# Tuning a minibinder against a MarR-type protein

The starting design is a helical minibinder of 64 residues, set against an HTH marR-type domain-containing protein from Paucilactobacillus. All structures and binding effects here come from computation, not from experiment.

Target sequence: MEQNIARLIKKTGNQMTRKFDKFARQFDLTSTQISVIDYMSQNKNVEIQQRNVEHEFNIQRSTATVLLQKMEQKDLIERSTSKSDARQKSLKLTTKANSLAIDIAAYSDRQQTTITQQFSETDIKKFKDILEYITEINKE

Starting design: SREDKVMAVLDKFKPELKALGGKPTPEFLKAFRDTFKAVLGDDVAEEYFGDDDDNLIEFLKIVQ

The binder's first helix lies along the target helix bearing Thr65, Val66, Gln69 and Lys70. Its third helix meets the target's Gln60, Ser62 and Val66, while its fourth rests against Thr30, Thr32, Thr63, Val66 and Leu67.

Every mutation is in the binder, and each variant is compared with the reference, the best design up to that point.

## Tyr48→Phe + Val63→Ile

Tyr48, in the third helix, packs against the target's Ser62 and Val66, and Val63, in the fourth, against its Val66 and Leu67. The pair of mutations is predicted to be helpful, and the variant becomes the reference.

Both new residues keep those partners. Ile63 adds a backbone hydrogen bond to the target's Gln33, while the binder's Gln64 loses its bond to the target's Lys70. Shedding a hydroxyl and adding a carbon may suit this greasy patch, though the variant cannot separate their effects.

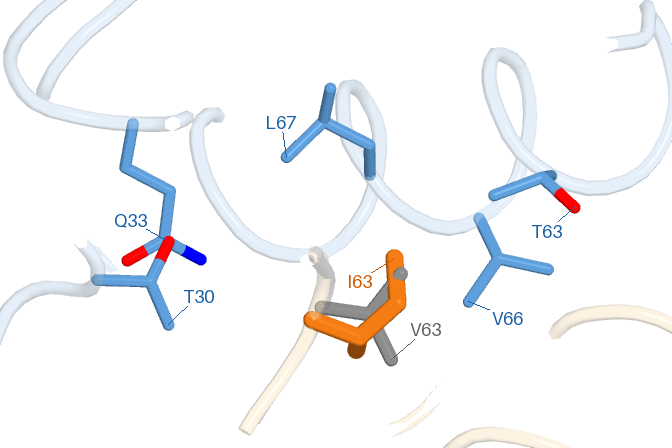
Val63→Ile near the target's Gln33, Val66 and Leu67, with the old side chain gray, the new one orange and target residues blue. The close-ups each come from a single predicted structure, whose polar contacts are dashed; only those that persist from model to model count as bonds in the text.

## Met7→Asn + Gln64→Glu

Met7, in the first helix, lies across the target's Gln69, Lys70 and Gln73, and the terminal Gln64 grazes its Thr30 and Lys70. This variant is a much poorer predicted binder.

Asn7 hydrogen-bonds to Gln69 and still meets Lys70 but no longer reaches Gln73. Glu64 makes a backbone hydrogen bond to the target's Arg25. Losing methionine's long nonpolar surface could be the cost, but the added charge could also matter.

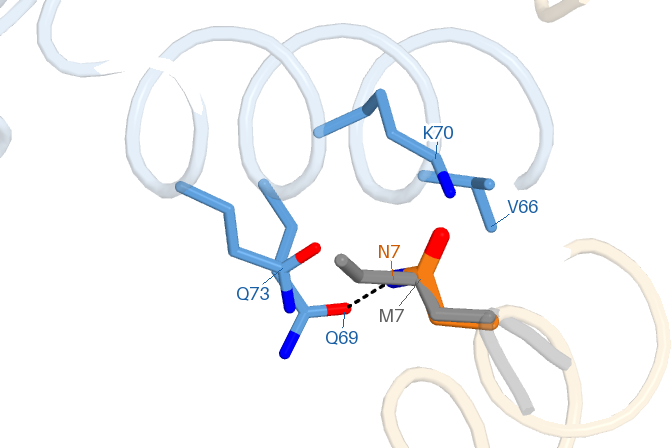
Met7→Asn beside the target's Gln69, Lys70 and Gln73.

## Lys61→Arg

Lys61, in the fourth helix, only brushes the target's Thr30. Arginine here is predicted to be harmful.

It lightly touches the target's Thr30 and Thr32, and the binder's Ile63 loses its backbone bond to the target's Gln33. The charge is unchanged, so the bulkier tip may be nudging the helix end out of place.

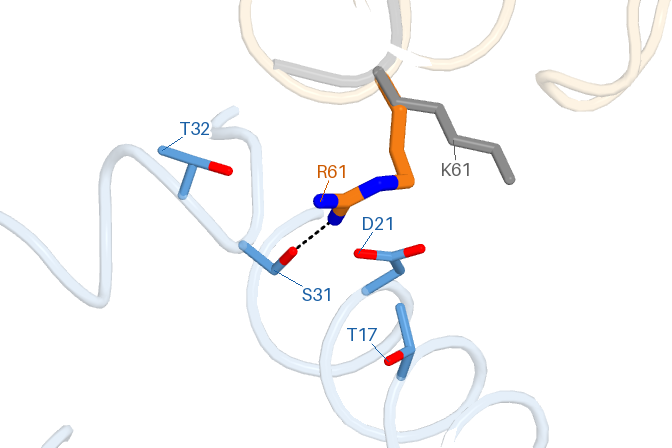
Lys61→Arg with the target's Asp21, Ser31 and Thr32.

## Glu3→Gln

Near the start of the first helix, Glu3 rests on the target's Thr65. Swapping its acid for an amide is predicted to be very damaging.

The variant has no reliably modelled binding arrangement. Since the two side chains are similar in shape, charge is the likely issue, perhaps through attraction to the target or stabilization of the helix's positive end.

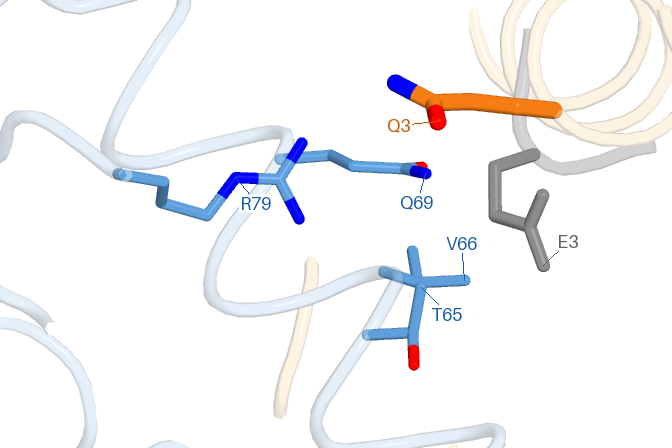
Glu3→Gln near the target's Thr65, Gln69 and Arg79.

## Arg2→Glu

Next door, Arg2 makes only glancing contact with the target's Ser62. Reversing its charge is predicted to be strongly harmful.

Again the binder cannot be placed with confidence, which so faint a contact does not explain. With both this and Glu3→Gln faring badly, net charge alone is an unlikely guide.

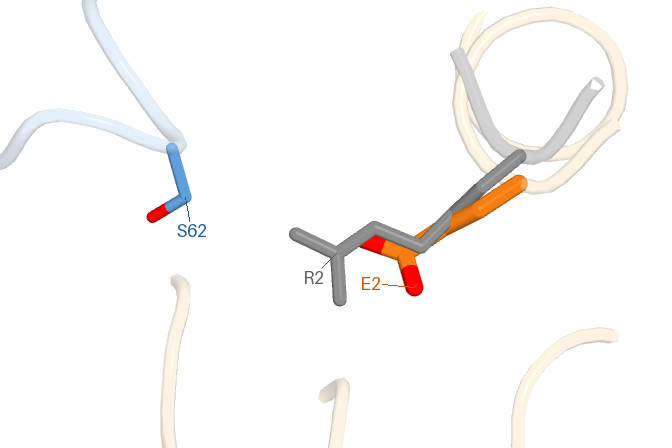
Arg2→Glu beside the target's Ser62.

## Gln64→Thr

Gln64, the binder's last residue, skims the target's Thr30 and Lys70. Threonine is predicted to be tolerated, performing about the same, and the reference stays.

Thr64 retains just the light touch on Thr30, suggesting that glutamine's reach toward Lys70 adds little.

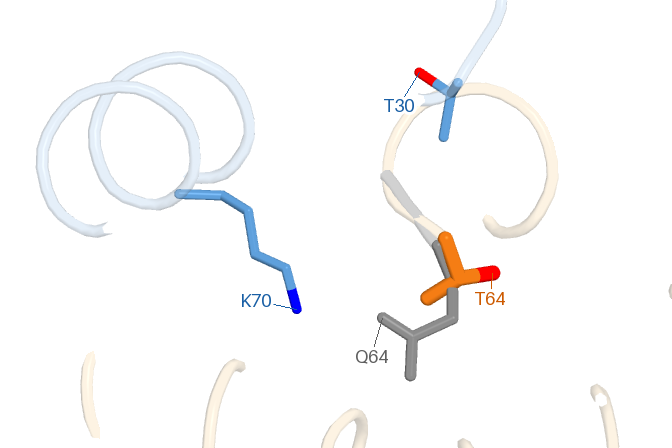
Gln64→Thr with the target's Thr30 and Lys70.

## Gln64→Leu

The same glutamine, loosely touching the target's Thr30 and Lys70, now gives way to a nonpolar residue. The result is a better predicted binder and the new reference.

Leu64 forms a backbone hydrogen bond to the target's Arg25. Leucine may help the chain end settle there, but the bond needs no particular side chain: Glu64 also makes it in the earlier double variant.

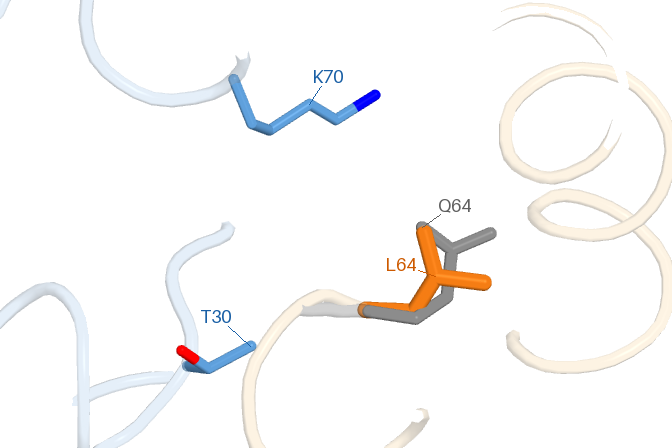
Gln64→Leu with the target's Thr30 and Lys70.

## Phe48→Ile + Ile63→Phe

Phe48 covers the target's Ser62 and Val66. Ile63 sits on its Val66 and Leu67, with a backbone bond to Gln33. Exchanging the two side chains is predicted to be severely damaging.

No dependable picture of the complex emerges. The composition is identical, so shape probably matters, with a gap at position 48, crowding at 63, or both.

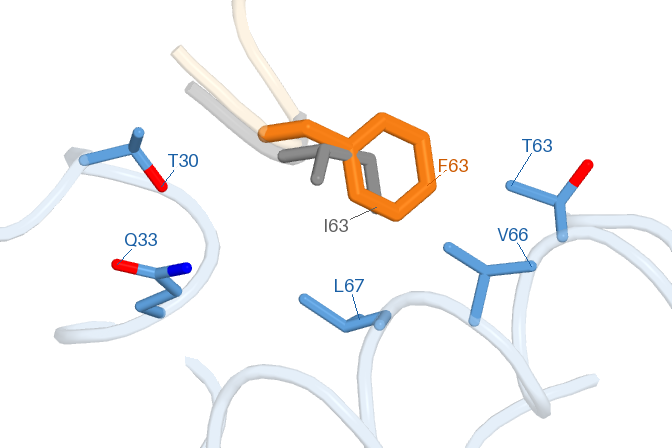
Ile63→Phe, one of the paired mutations, near the target's Gln33, Val66 and Leu67.

## Leu10→Phe

Leu10, in the first helix, just reaches the target's Val66. With phenylalanine, the design is a far poorer predicted binder.

The ring does pack on Val66. However, the binder's Glu47 loses its backbone bond to the target's Gln60, and the binder's Lys14 comes near the target's like-charged Lys70. The extra bulk may shift the surrounding interface.

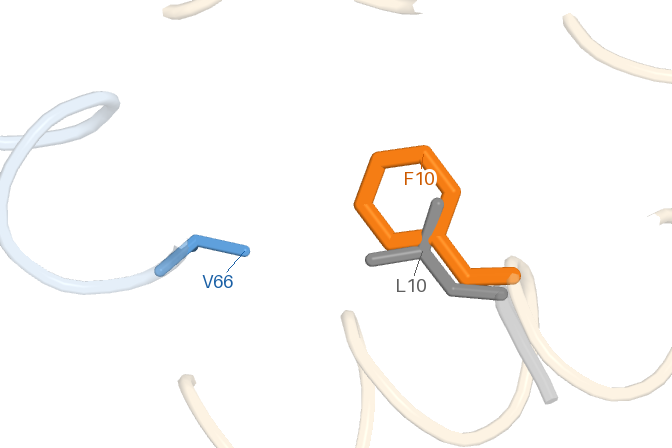
Leu10→Phe beside the target's Val66.

## Ile62→Leu

Ile62, in the fourth helix, nestles against the target's Thr32, Thr63 and Leu67 and makes a backbone hydrogen bond to Thr30. Its isomer leucine is predicted to be very harmful.

Leu62 keeps Thr30 and Thr32 but lets go of Thr63 and Leu67. Isoleucine branches closer to the backbone, which seems to put its bulk where this surface needs it.

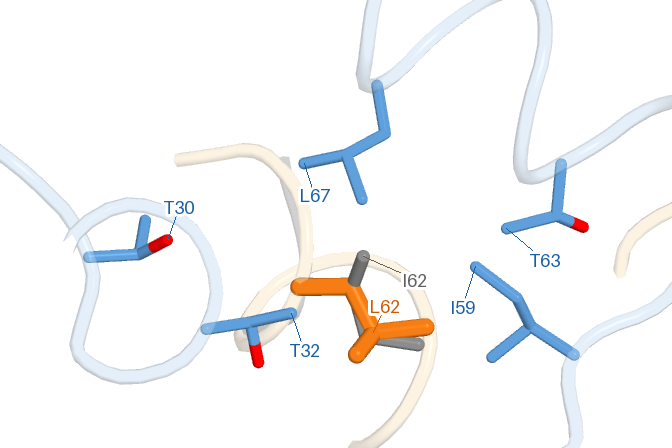
Ile62→Leu among the target's Thr30, Thr32, Thr63 and Leu67.

## Leu10→Ala + Leu60→Phe

Leu10 lightly touches the target's Val66, while Leu60, in the fourth helix, has no lasting contact with the target. Together these mutations are predicted to be damaging.

Neither new residue engages the target steadily, but other contacts move. The binder's Glu3, Ile62 and Ile63 pick up the target's Val66, Ile59 and Thr63, respectively. The binder's Phe59 leaves the target's Thr63, and its Leu64 loses the bond to Arg25. Repacking inside the binder could be responsible, through either mutation.

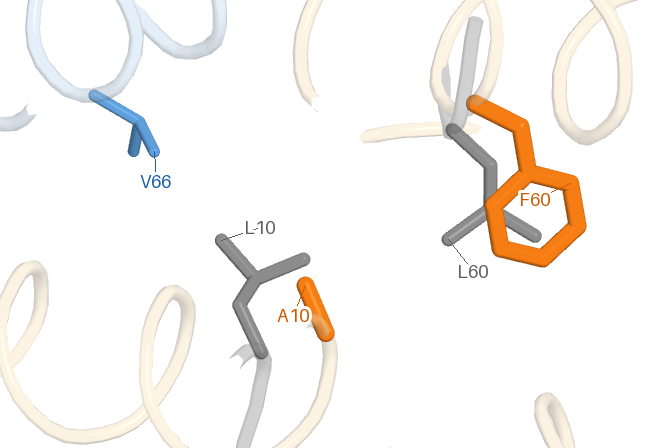
Leu10→Ala + Leu60→Phe, with the target's Val66.

## Ile63→Val

Ile63 contacts the target's Val66 and Leu67 and bonds through its backbone to Gln33. Restoring the starting valine gives a poorer predicted binder.

The packing partners remain, but the Gln33 bond disappears. This isolates a contribution from isoleucine, whose extra carbon may seat the helix end more snugly.

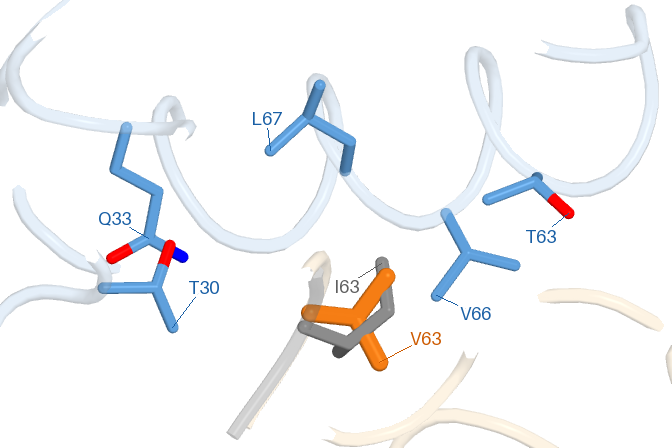
Ile63→Val near the target's Gln33, Val66 and Leu67.

## Glu47→Arg + Ile62→Leu

Glu47, in the third helix, makes a backbone hydrogen bond to the target's Gln60. Ile62 bonds to the target's Thr30 and packs against Thr32, Thr63 and Leu67. The combination is predicted to be highly damaging.

Arg47 only grazes Gln60, Leu62 again loses Thr63 and Leu67, and the binder's Leu64 parts from the target's Arg25. Ile62→Leu is very costly alone, so the arginine's share is unclear.

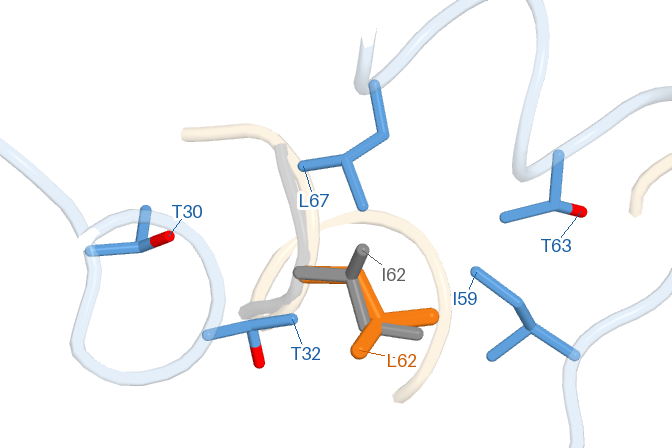
Ile62→Leu, from the double variant, among the target's Thr32, Thr63 and Leu67.

## Val6→Phe + Ile62→Asn

Val6, in the first helix, presses on the target's Val66, while Ile62 spans its Thr30, Thr32, Thr63 and Leu67. This design is a much poorer predicted binder.

Its placement on the target is uncertain. A ring may be too large at position 6, and a polar amide may suit Leu67 badly, but neither mutation is tested alone.

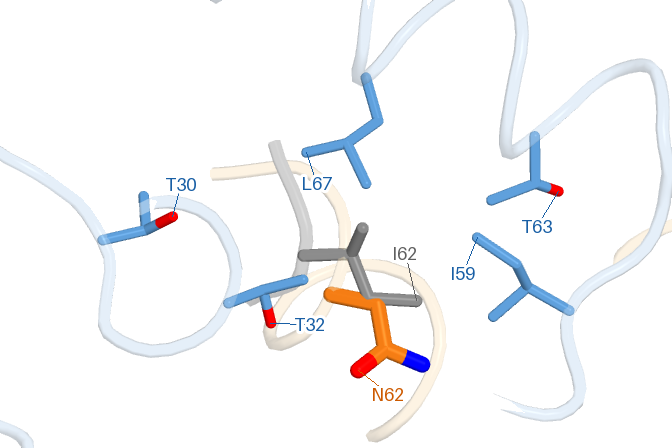
Ile62→Asn, one of the two mutations, with the target's Thr32, Thr63 and Leu67.

## Glu47→Gln

This mutation neutralizes Glu47, which meets the target's Gln60 through a backbone hydrogen bond. It is predicted to be harmful.

The bond survives, so the contacts offer no explanation. The negative charge may matter at longer range or within the binder.

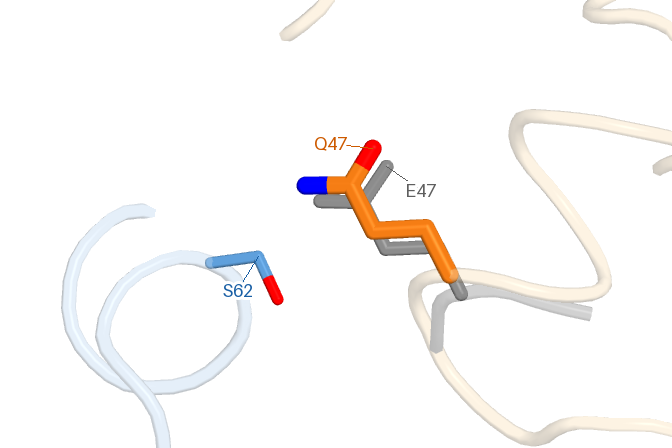
Glu47→Gln near the target's Ser62.

## Phe48→Ala

The ring of Phe48 lies over the target's Ser62 and Val66. Trimming it to a methyl is predicted to be severely harmful.

Ala48 scarcely reaches the target's Ser62 and Thr63. The binder's Asp4 and Glu47 lose their bonds to the target's Gln69 and Gln60. The binder's Glu3 leaves the target's Thr65, bonding to Gln69 and pairing with Arg79 close to the like-charged Glu72. Without the ring, the binder appears to slip out of position.

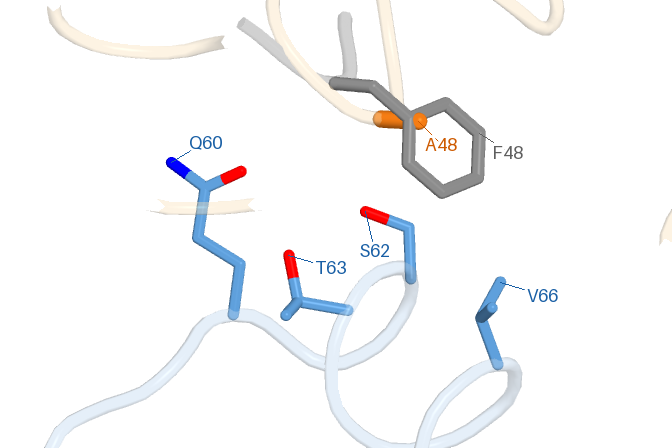
Phe48→Ala with the target's Gln60, Ser62, Thr63 and Val66.

## Gly22→Tyr

Gly22 sits in a binder loop and makes no consistent contact with the target. Tyrosine here is predicted to be advantageous, and the variant becomes the reference.

Tyr22 packs against the target's Arg25. Aromatic rings pair well with arginine's flat, charged tip and its nonpolar stem, so this probably extends the interface at its edge.

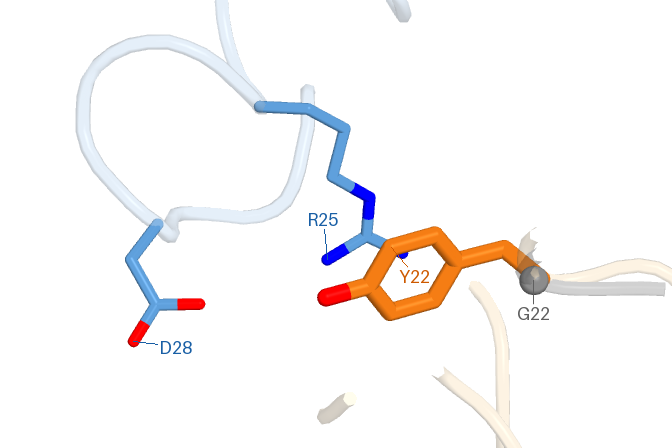
Gly22→Tyr beside the target's Arg25 and Asp28.

## The final design

The best design carries Gly22→Tyr + Tyr48→Phe + Val63→Ile + Gln64→Leu. It is a far better predicted binder than the start, with a confidently modelled interface.

Final sequence: SREDKVMAVLDKFKPELKALGYKPTPEFLKAFRDTFKAVLGDDVAEEFFGDDDDNLIEFLKIIL

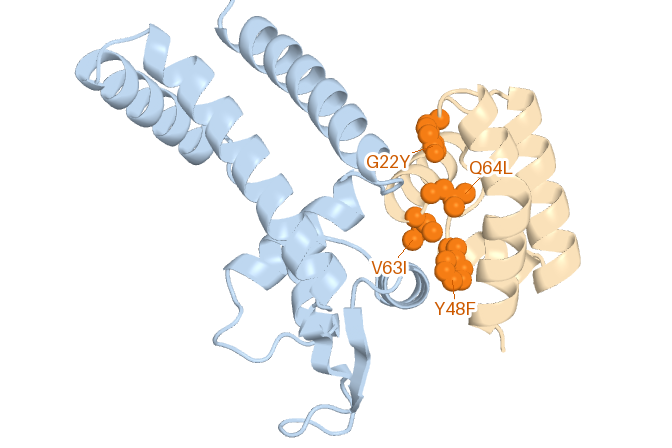
The final complex, with the target pale blue, the binder pale orange and the side chains that differ from the start as orange spheres.

## What this target wants

The predictions favor closely fitted nonpolar side chains around the target's Thr63, Val66 and Leu67: an aromatic ring at binder position 48 and isoleucine at 62 and 63, alongside the retained Val6 and Phe59. At the edge, they favor Tyr22 and Leu64, both meeting the target's Arg25.

The first helix completes the modelled interface, with Met7 across the target's Gln69, Lys70 and Gln73. The binder's Asp4 hydrogen-bonds to Gln69, and its Asp11 and Lys14 form salt bridges with the target's Lys70 and Asp28, though these three residues are never varied.

The predictions also favor keeping the binder's Arg2, Glu3, Glu47 and Lys61, however modest their contacts look. They argue against a ring at position 10, a tiny side chain at 48, and even the seemingly mild change from isoleucine to leucine at 62.